The target was the acetolactate synthase small subunit from Permianibacter, or possibly one domain of it.

Target sequence: MESVMFLTVRNNEGALERLLRVTRHRGFAVQSLQVQNSRSQDIYDVTLRLTGERATENLSRQLGKLVDVMSVNAVAEPMLLRSAV

Starting binder, a nanobody, with both chains numbered sequentially: QVQLQESGGGLVQAGGSLRLSCAASGRIFSLIDMGWFRQAPGKEREFVAAITNNGGSTYDADSVKGRFAISRDNAKNTVYLQMNSLKPEDTAVYYCAARLLGANGPSEILVLYWGQGTQVTVSS

Backbone model:
């Protein structure tokens, strides 16, 4: 089961490392992390993809408490589709 | 939260053209791939076309290749589907979708948000 969050993160030293540490500490496996500098250069636009069977509400709250994190938007109902190969 | 709203559907004769639009709300539009799916009555929803977040690549289902063209305007947060040479088999509800590739590559699609759908009816 995959979960997706979109975050905006201040480009402070160690910001991405802290984000990943909290994520792992809460028991989520990181499937992928995509990071782009936003137009302002001091902000990262982060896409975080996780695997696990649990709801991400607690993780979203914990990530939002980080001083680096300006916003967290969790996708409520992602749907996995497979196409024929 | 992201909302997707399709428009441009309607009734058209075979051989005709329509252009569908999908307006997106929210910051994530330029960060995410977009696509079109369709669902005919009694059938599963099927992939039609997709476009990367920056517009650099497009993908089309074989059934529409050469007839449909997807495009995007990130300044207007809008995705388009130009449909030409329409056939009665193209009759369906068309859905805009915000999507990512799944963990196992292009054969998997993770749809994050769906639009409400717009009806396209092609008469013979």
């Amino acid at each position: 089961m995959e979960s997706v969050m979109f975050l905006t993160v201040r480009n402070n030293e160690g910001a991405l490392e802290r984000l990943l540490r909290v994520t792992r500490h809460r028991g989520f496996a990181v499937q992928s992390l995509q990071v782009q500098n936003s137009r302002s250069q001091d902000i990262y636009d982060v896409t975080l993809r996780l695997t696990g069977e649990r709801a991400t509400e607690n993780l979203s709250r914990q990530l939002g408490k980080l001083v680096d994190v300006m916003s967290v938007n969790a996708v409520a109902e992602p749907m996995l589709l497979r196409s024929a190969v | 939260q992201v909302q997707l709203q399709e428009s441009g559907g309607g009734l058209v004769q075979a051989g005709g053209s329509l252009r569908l639009s999908c307006a997106a709300s929210g910051r994530i539009f330029s960060l995410i791939d977009m696509g079109w799916f369709r669902q005919a009555p009694g059938k599963e929803r099927e992939f039609v076309a997709a476009i990367t977040n920056n517009g650099g690549s497009t993908y089309d289902a074989d059934s529409v290749k050469g007839r449909f063209a997807i495009s995007r305007d990130n300044a207007k947060n809008t995705v388009y589907l130009q449909m030409n040479s329409l056939k009665p088999e193209d009759t369906a509800v068309y859905y805009c979708a915000a999507r990512l590739l799944g963990a196992n590559g292009p054969s998997e699609i993770l749809v994050l948000y769906w639009g409400q759908g717009t009806q396209v009816t092609v008469s013979s």

Every structure here was computed, and each change in binding was likewise predicted, not measured.

The first mutant carried a single mutation, I32L, in CDR1 of the binder. Ile32 rested against Phe6 of the target. What I32L was predicted to do to binding, relative to the starting design, was reduce it. No reliable pose emerged for Leu32, so its contacts are unknown. The two side chains are equally greasy and equal in size, so the difference probably lay in their shape. The starting design remained the current lead.

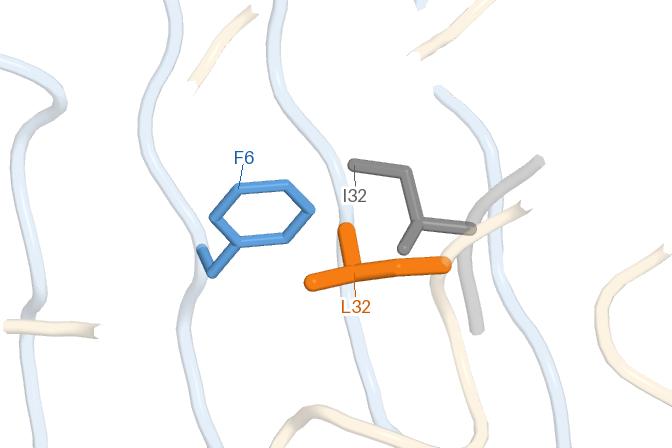
Close-up of I32L, with the old side chain in gray, the new one in orange and the target's Phe6 in blue. Throughout, dashed lines are the polar contacts of just the one model drawn; the description keeps to bonds found in a majority of the models.

The next mutant combined I32A in CDR1 with S107R and E108V in CDR3. In the current lead, Ile32 touched the target's Phe6, Ser107 paired backbone to backbone with the target's Ser83, and Glu108 lay against Leu80 and Arg82 while forming a salt bridge with Arg82. The predicted effect of the three mutations together on target engagement was a large reduction relative to the current lead, which was kept. The model gave no trustworthy placement for the new residues. Valine cannot form the salt bridge that Glu108 made, a likely part of the loss, but the three changes were not separated.

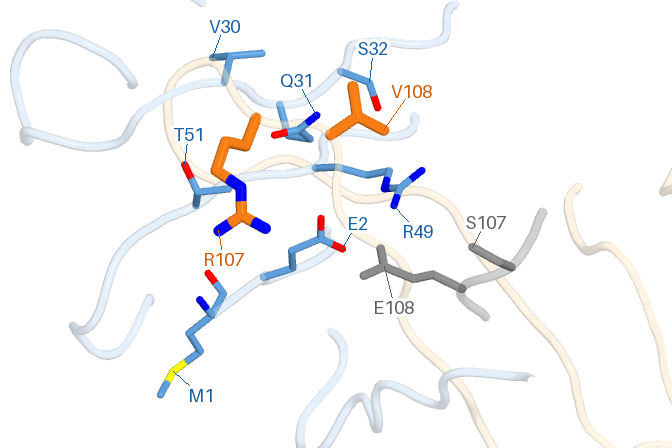
Close-up of S107R and E108V, the variant laid onto the earlier pose, with target residues Met1, Glu2, Val30, Gln31, Ser32, Arg49 and Thr51.

L112R was then tested alone. Leu112, in CDR3, sat among three hydrophobic residues of the target: Val4, Phe6 and Val75. Computationally, the mutant carrying L112R was predicted to bind far less favorably than the current lead, which stayed in place. Its pose was too uncertain to read contacts from. The likely reason is charge: arginine would have to bring a positive group into a greasy patch that offers it no obvious partner.

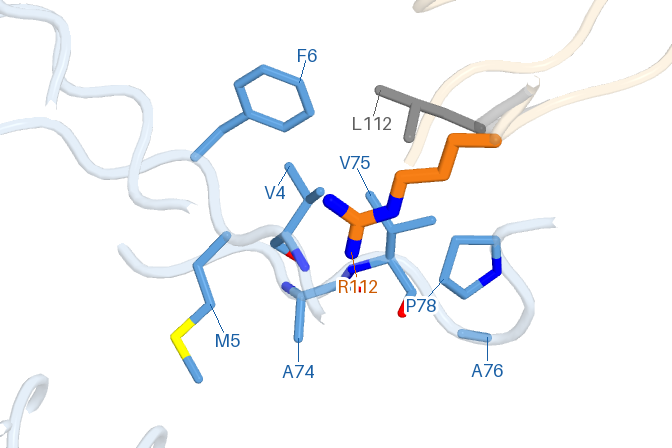
Close-up of L112R, the variant laid onto the earlier pose, with target residues Val4, Met5, Phe6, Ala74, Val75, Ala76 and Pro78.

Another mutant changed three CDR3 positions: G102D, S107N and L110K. Gly102 made only slight contact with the target's Arg49, Ser107 held its backbone pairing with Ser83, and Leu110 covered Pro78 and Leu80. What this combination was predicted to do to binding, relative to the current lead, was reduce it severely, and the lead did not change. No dependable pose was obtained. Lysine in place of Leu110 put a charge where the target is hydrophobic, which may have contributed, though the shares of the three mutations cannot be told apart.

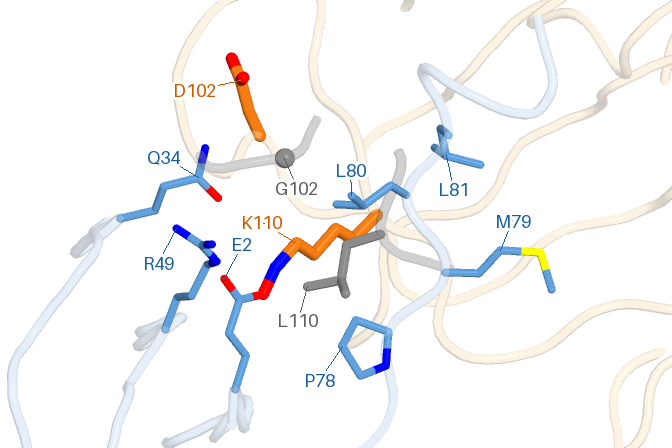
Close-up of L110K and G102D, with target residues Glu2, Gln34, Arg49, Pro78, Met79, Leu80 and Leu81.

A103Q, L112M and Y113R, all in CDR3, were introduced together. Ala103 lightly grazed the target's Glu2, Gln31 and Arg49; Leu112 filled the patch formed by Val4, Phe6 and Val75; Tyr113 lay against Val75. The predicted effect of the triple change on target engagement was a large reduction relative to the current lead, which was retained. Again the new contacts could not be modelled reliably. Methionine is still hydrophobic, so the charge of Arg113 beside Val75 is the more obvious suspect, but no single mutation was isolated.

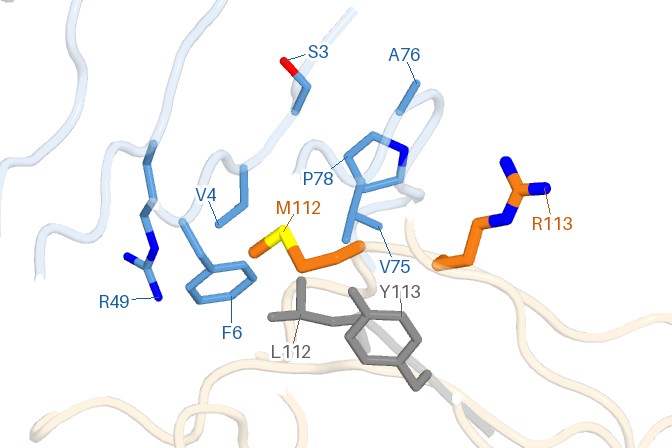
Close-up of L112M and Y113R, with target residues Ser3, Val4, Phe6, Arg49, Val75, Ala76 and Pro78.

The following mutant joined I32L in CDR1 to N53P in CDR2 and G102S in CDR3. Ile32 touched the target's Phe6, Asn53 made faint contact with Gln34 and Gln36, and Gly102 brushed Arg49. Computationally, this mutant was predicted to bind less favorably than the current lead, which was kept. It gave no pose firm enough to interpret. I32L had already been predicted to weaken binding by itself, so it may account for the result; what the other two added is unknown.

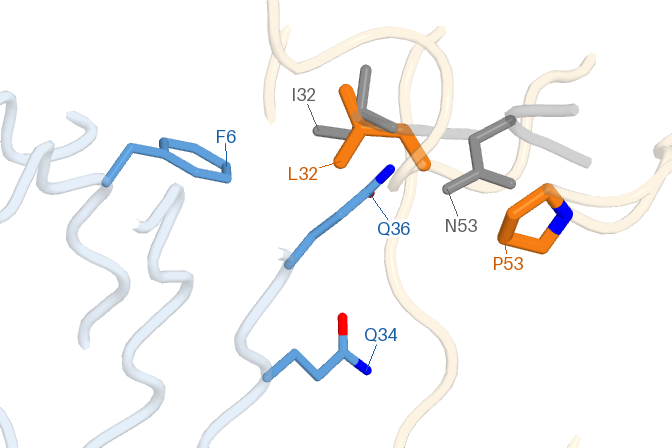
Close-up of I32L and N53P, with target residues Phe6, Gln34 and Gln36.

Three neighboring CDR1 residues were changed next: S30R, L31F and I32L. Ser30 had no lasting contact with the target, Leu31 lay against Asp45, and Ile32 against Phe6. What the triple mutant was predicted to do to binding, relative to the current lead, was improve it, and it became the new lead. Arg30 formed a salt bridge with the target's Asp45, replacing the one made by the binder's Arg27. Phe31 reached Phe6 and Leu7 as well as Asp45, Leu32 kept Phe6, and Ile28 gained Asn73. The broader hydrophobic contact of Phe31 probably helped. Leu32, unfavorable alone, was evidently tolerated in this company.

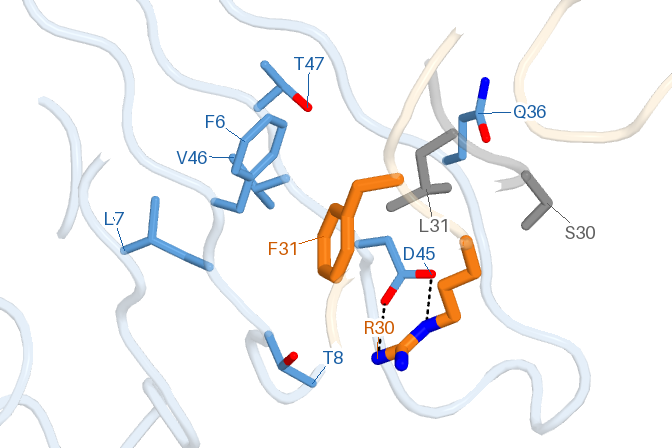
Close-up of L31F and S30R, with target residues Phe6, Leu7, Thr8, Gln36, Asp45, Val46 and Thr47.

L110W was tested by itself in CDR3, where Leu110 lay over the target's Pro78 and Leu80. The predicted effect of L110W on target engagement was a reduction relative to the current lead, which was left unchanged. Trp110 held Leu80 but lost Pro78. Around it, Ser107 lost its backbone pairing with Ser83, and Leu112 let go of Val4 and Val75, while Ile109 gained contact with Ser83. The bulkier tryptophan probably disturbed its neighbors in the loop, costing more than its own contact returned.

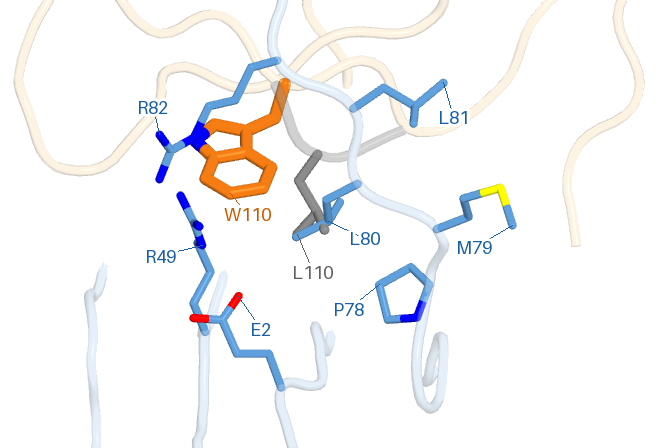
Close-up of L110W, with target residues Glu2, Arg49, Pro78, Met79, Leu80, Leu81 and Arg82.

S107T was also made alone. Ser107 met the target through a backbone-to-backbone hydrogen bond with Ser83. Computationally, the mutant carrying S107T was predicted to bind about as well as the current lead, and it was not carried forward. Thr107 kept the same backbone bond. Since that contact does not depend on the side chain, exchanging one small hydroxyl-bearing residue for another would be expected to matter little.

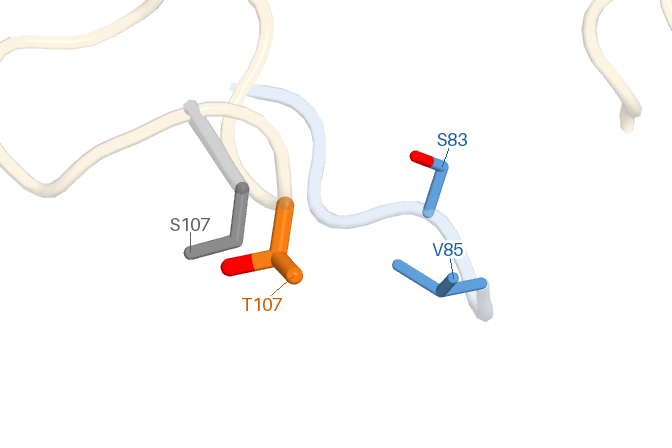
Close-up of S107T, with target residues Ser83 and Val85.

I109N, L112F and Y113D were then combined in CDR3. Ile109 paired through its backbone with the target's Leu81, Leu112 occupied the patch of Val4, Phe6 and Val75, and Tyr113 lay against Val75. What these mutations were together predicted to do to binding, relative to the current lead, was reduce it drastically, so the lead stood. The pose could not be trusted. Asp113 would set a negative charge against a hydrophobic valine, a plausible source of trouble, but the combination hides each mutation's share.

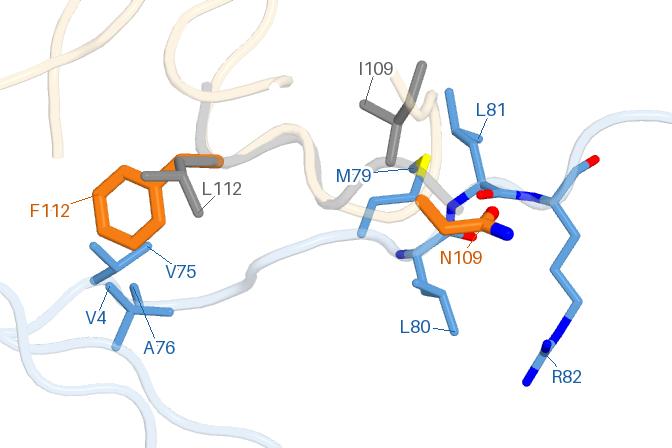
Close-up of L112F and I109N, the variant laid onto the earlier pose, with target residues Val4, Val75, Ala76, Met79, Leu80, Leu81 and Arg82.

The next CDR3 mutant carried P106I, S107T and L110W. Pro106 had no lasting contact with the target, Ser107 paired with Ser83 through the backbone, and Leu110 covered Pro78 and Leu80. The predicted effect of the three on target engagement was a reduction relative to the current lead, which was kept. Trp110 moved onto the target's Glu2 and Arg49, Ile106 still found no lasting contact, and Thr107 lost the backbone bond. Glu108 lost its packing against Arg82, and Leu112 lost Val4 and Val75. As with L110W alone, the large ring system may have crowded the loop.

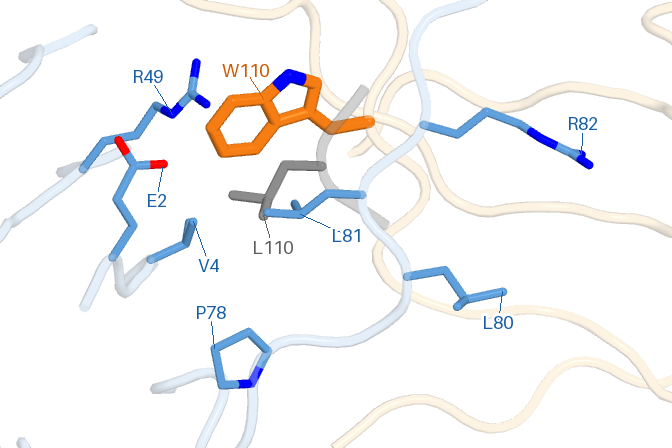
Close-up of L110W, with target residues Glu2, Val4, Arg49, Pro78, Leu80, Leu81 and Arg82.

R99L, P106I and S107T formed another CDR3 combination. Neither Arg99 nor Pro106 had a lasting contact with the target, while Ser107 kept its backbone pairing with Ser83. Computationally, this mutant was predicted to bind far more favorably than the current lead, and it took over as lead. Thr107 preserved the pairing, Ile106 made slight contact with Ser83, and Leu99 touched nothing consistently. Leu100 exchanged Arg49 for Thr47, and the backbone hydrogen bond from Leu101 to Arg49 disappeared. These contacts do not explain so large a gain. S107T alone had changed little, so the benefit probably involved R99L, P106I or both.

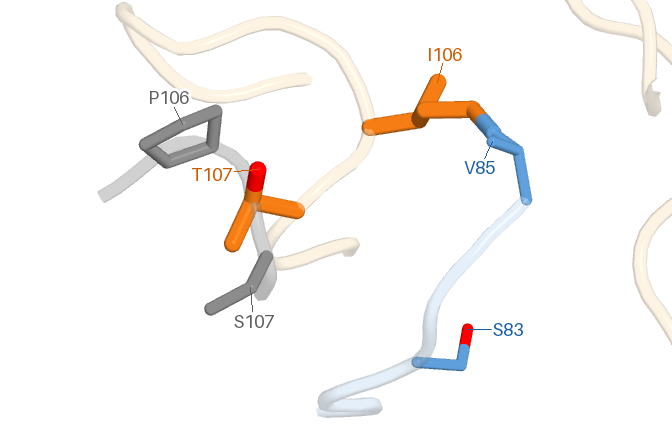
Close-up of S107T and P106I, with target residues Ser83 and Val85.

L110W was now placed in this new background. Here Leu110 touched the target's Arg49, Pro78, Met79 and Leu80. What L110W was predicted to do to binding, relative to the current lead, was improve it, and the mutant became the lead. Trp110 gained a hydrogen bond to Glu2 and kept Arg49, Pro78 and Leu80, while Leu112 added Pro78. Tryptophan's size and polar ring nitrogen suit such a mixed surface. The earlier mutant with P106I, S107T and L110W differed from this one only by lacking R99L, so Leu99 appeared to be important to the tryptophan's success, although the contacts do not show how.

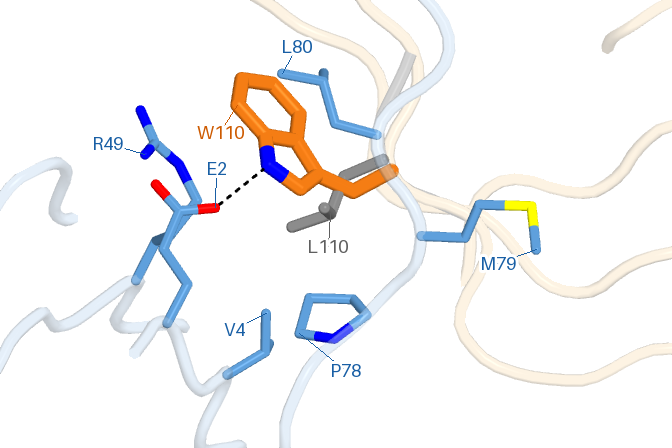
Close-up of L110W, with target residues Glu2, Val4, Arg49, Pro78, Met79 and Leu80.

F31Y in CDR1 was combined with T107S and I109P in CDR3. Phe31 touched the target's Phe6, Leu7, Thr8 and Asp45; Thr107 and Ile109 paired through their backbones with Ser83 and Leu81. The predicted effect of the trio on target engagement was a large reduction relative to the current lead, which remained. Tyr31 gained hydrogen bonds to Thr8 and to the backbone of Leu7, and Pro109 still engaged Leu81. Ser107, however, lost its backbone bond, Leu112 lost Val4 and Val75, and Tyr113 lost Val75. Proline's rigidity may have disturbed the loop, though the mutations were not tested separately.

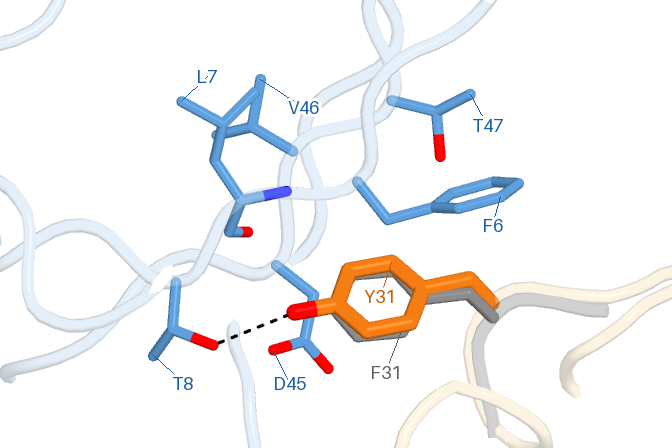
Close-up of F31Y, with target residues Phe6, Leu7, Thr8, Asp45, Val46 and Thr47.

F31L tested the same CDR1 position alone, against the same four contacts of Phe31. Computationally, the mutant carrying F31L was predicted to bind less favorably than the current lead, which was kept. Leu31 retained the target's Phe6 and Asp45 but lost Leu7 and Thr8. Trp110 gained packing against Glu2, and Leu112 lost Pro78. The smaller, non-aromatic side chain probably covered too little of the surface.

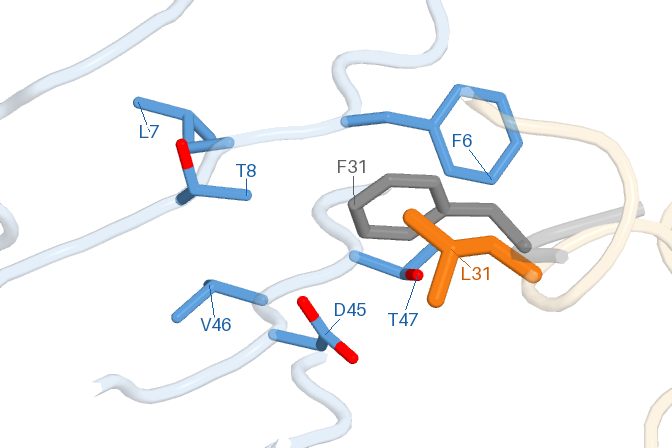
Close-up of F31L, with target residues Phe6, Leu7, Thr8, Asp45, Val46 and Thr47.

Larger side chains came in together with L32W in CDR1 and I106F and T107L in CDR3. Leu32 lay against the target's Phe6, Ile106 lightly met Ser83, and Thr107 paired with Ser83 through the backbone. What this mutant was predicted to do to binding, relative to the current lead, was reduce it greatly, and the lead was unchanged. No pose was clear enough to interpret. Added bulk at three sites may have been hard to accommodate, but which site mattered most is unknown.

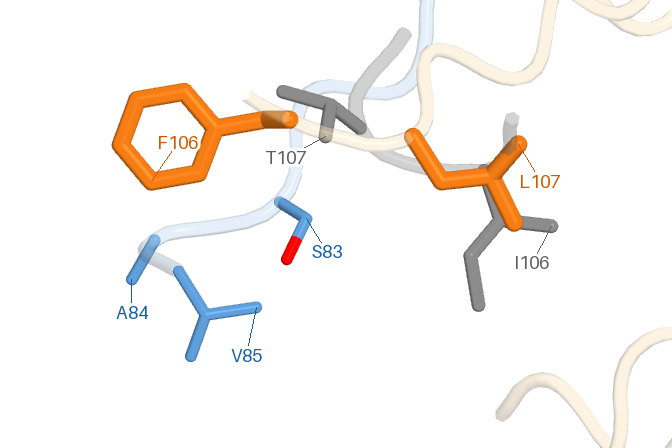
Close-up of T107L and I106F, the variant laid onto the earlier pose, with target residues Ser83, Ala84 and Val85.

E108K reversed a charge in CDR3. Glu108 lay against the target's Leu80 and Arg82 and formed a salt bridge with Arg82. The predicted effect of E108K on target engagement was a large reduction relative to the current lead, which was retained. Lys108 touched Pro78 and Leu80, and the whole binder shifted. Arg27 took over the salt bridge with Asp45 from Arg30, and Phe31 traded Leu7 for Gln36. The likely cause is simple: lysine and the target's Arg82 are both positive, so attraction gave way to repulsion.

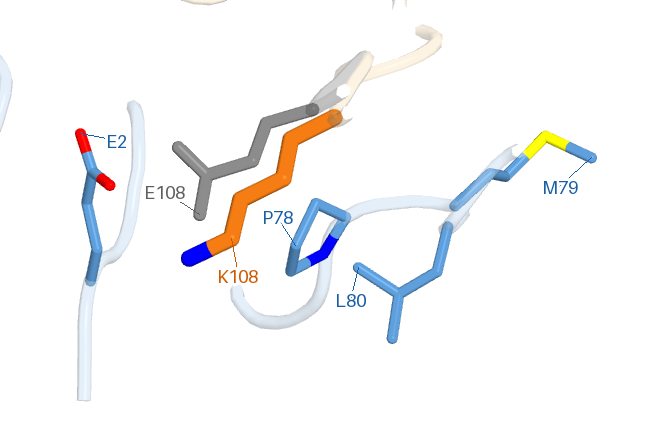
Close-up of E108K, the old binder laid onto the new pose, with target residues Glu2, Pro78, Met79 and Leu80.

Y113W was a single CDR3 mutation at a residue that lay against the target's Val75. Computationally, the mutant carrying Y113W was predicted to bind more favorably than the current lead, and it replaced it. Trp113 touched the same Val75, so the list of contacts does not explain the gain; a larger aromatic surface over the valine is a reasonable guess.

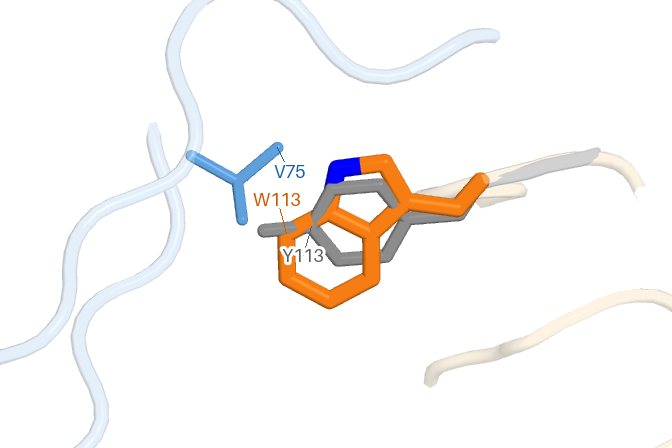
Close-up of Y113W, with the target residue Val75.

With no further mutants made, this last lead was the best design overall, predicted to bind far better than the start. It carried S30R, L31F, I32L, R99L, P106I, S107T, L110W and Y113W.

Final binder: QVQLQESGGGLVQAGGSLRLSCAASGRIFRFLDMGWFRQAPGKEREFVAAITNNGGSTYDADSVKGRFAISRDNAKNTVYLQMNSLKPEDTAVYYCAALLLGANGITEIWVLWWGQGTQVTVSS

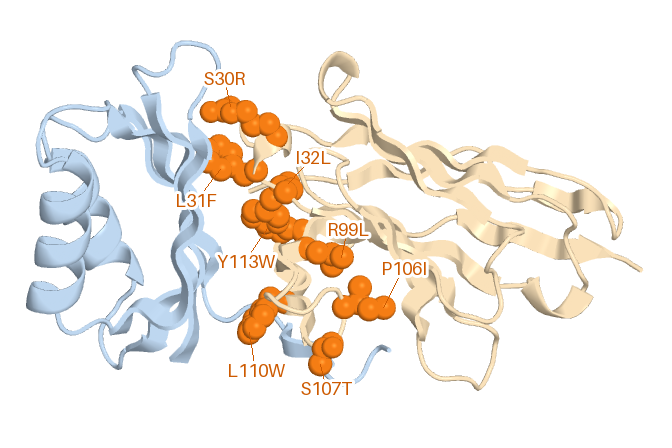
The whole final complex, with the target in pale blue, the binder in pale orange and the side chains that differ from the start as orange spheres.

For this target, the predictions favor a binder that pairs a hydrophobic CDR1 with a CDR3 held by its backbone. In CDR1, position 31 favors phenylalanine over the target's Phe6, Leu7, Thr8 and Asp45; leucine alone was weaker there, and tyrosine was seen only in a poor combination. Arginine at position 30 can meet Asp45, though its own value was never isolated. Position 32 needs a hydrophobic residue against Phe6, with leucine acceptable only in the right surroundings.

In CDR3, positions 107, 109 and 111 pair through their backbones with the target's Ser83, Leu81 and Met79. Serine and threonine were nearly interchangeable at 107 when tested alone, and proline at 109 is a risk, not a proven fault. Position 108 calls for a negative charge facing Arg82, and lysine is to be avoided. Position 112 calls for leucine among Val4, Phe6, Val75 and Pro78; arginine was strongly unfavorable, while methionine and phenylalanine appeared only in failed combinations. Position 113 favors a broad aromatic residue over Val75, and charged residues there look doubtful.

Position 110 carries the subtlest lesson. Tryptophan can join Glu2, Arg49, Pro78 and Leu80, but it was predicted to help only once leucine had replaced Arg99, a residue without lasting target contact. A side chain that fails in one background may therefore merit another test after its neighbors change.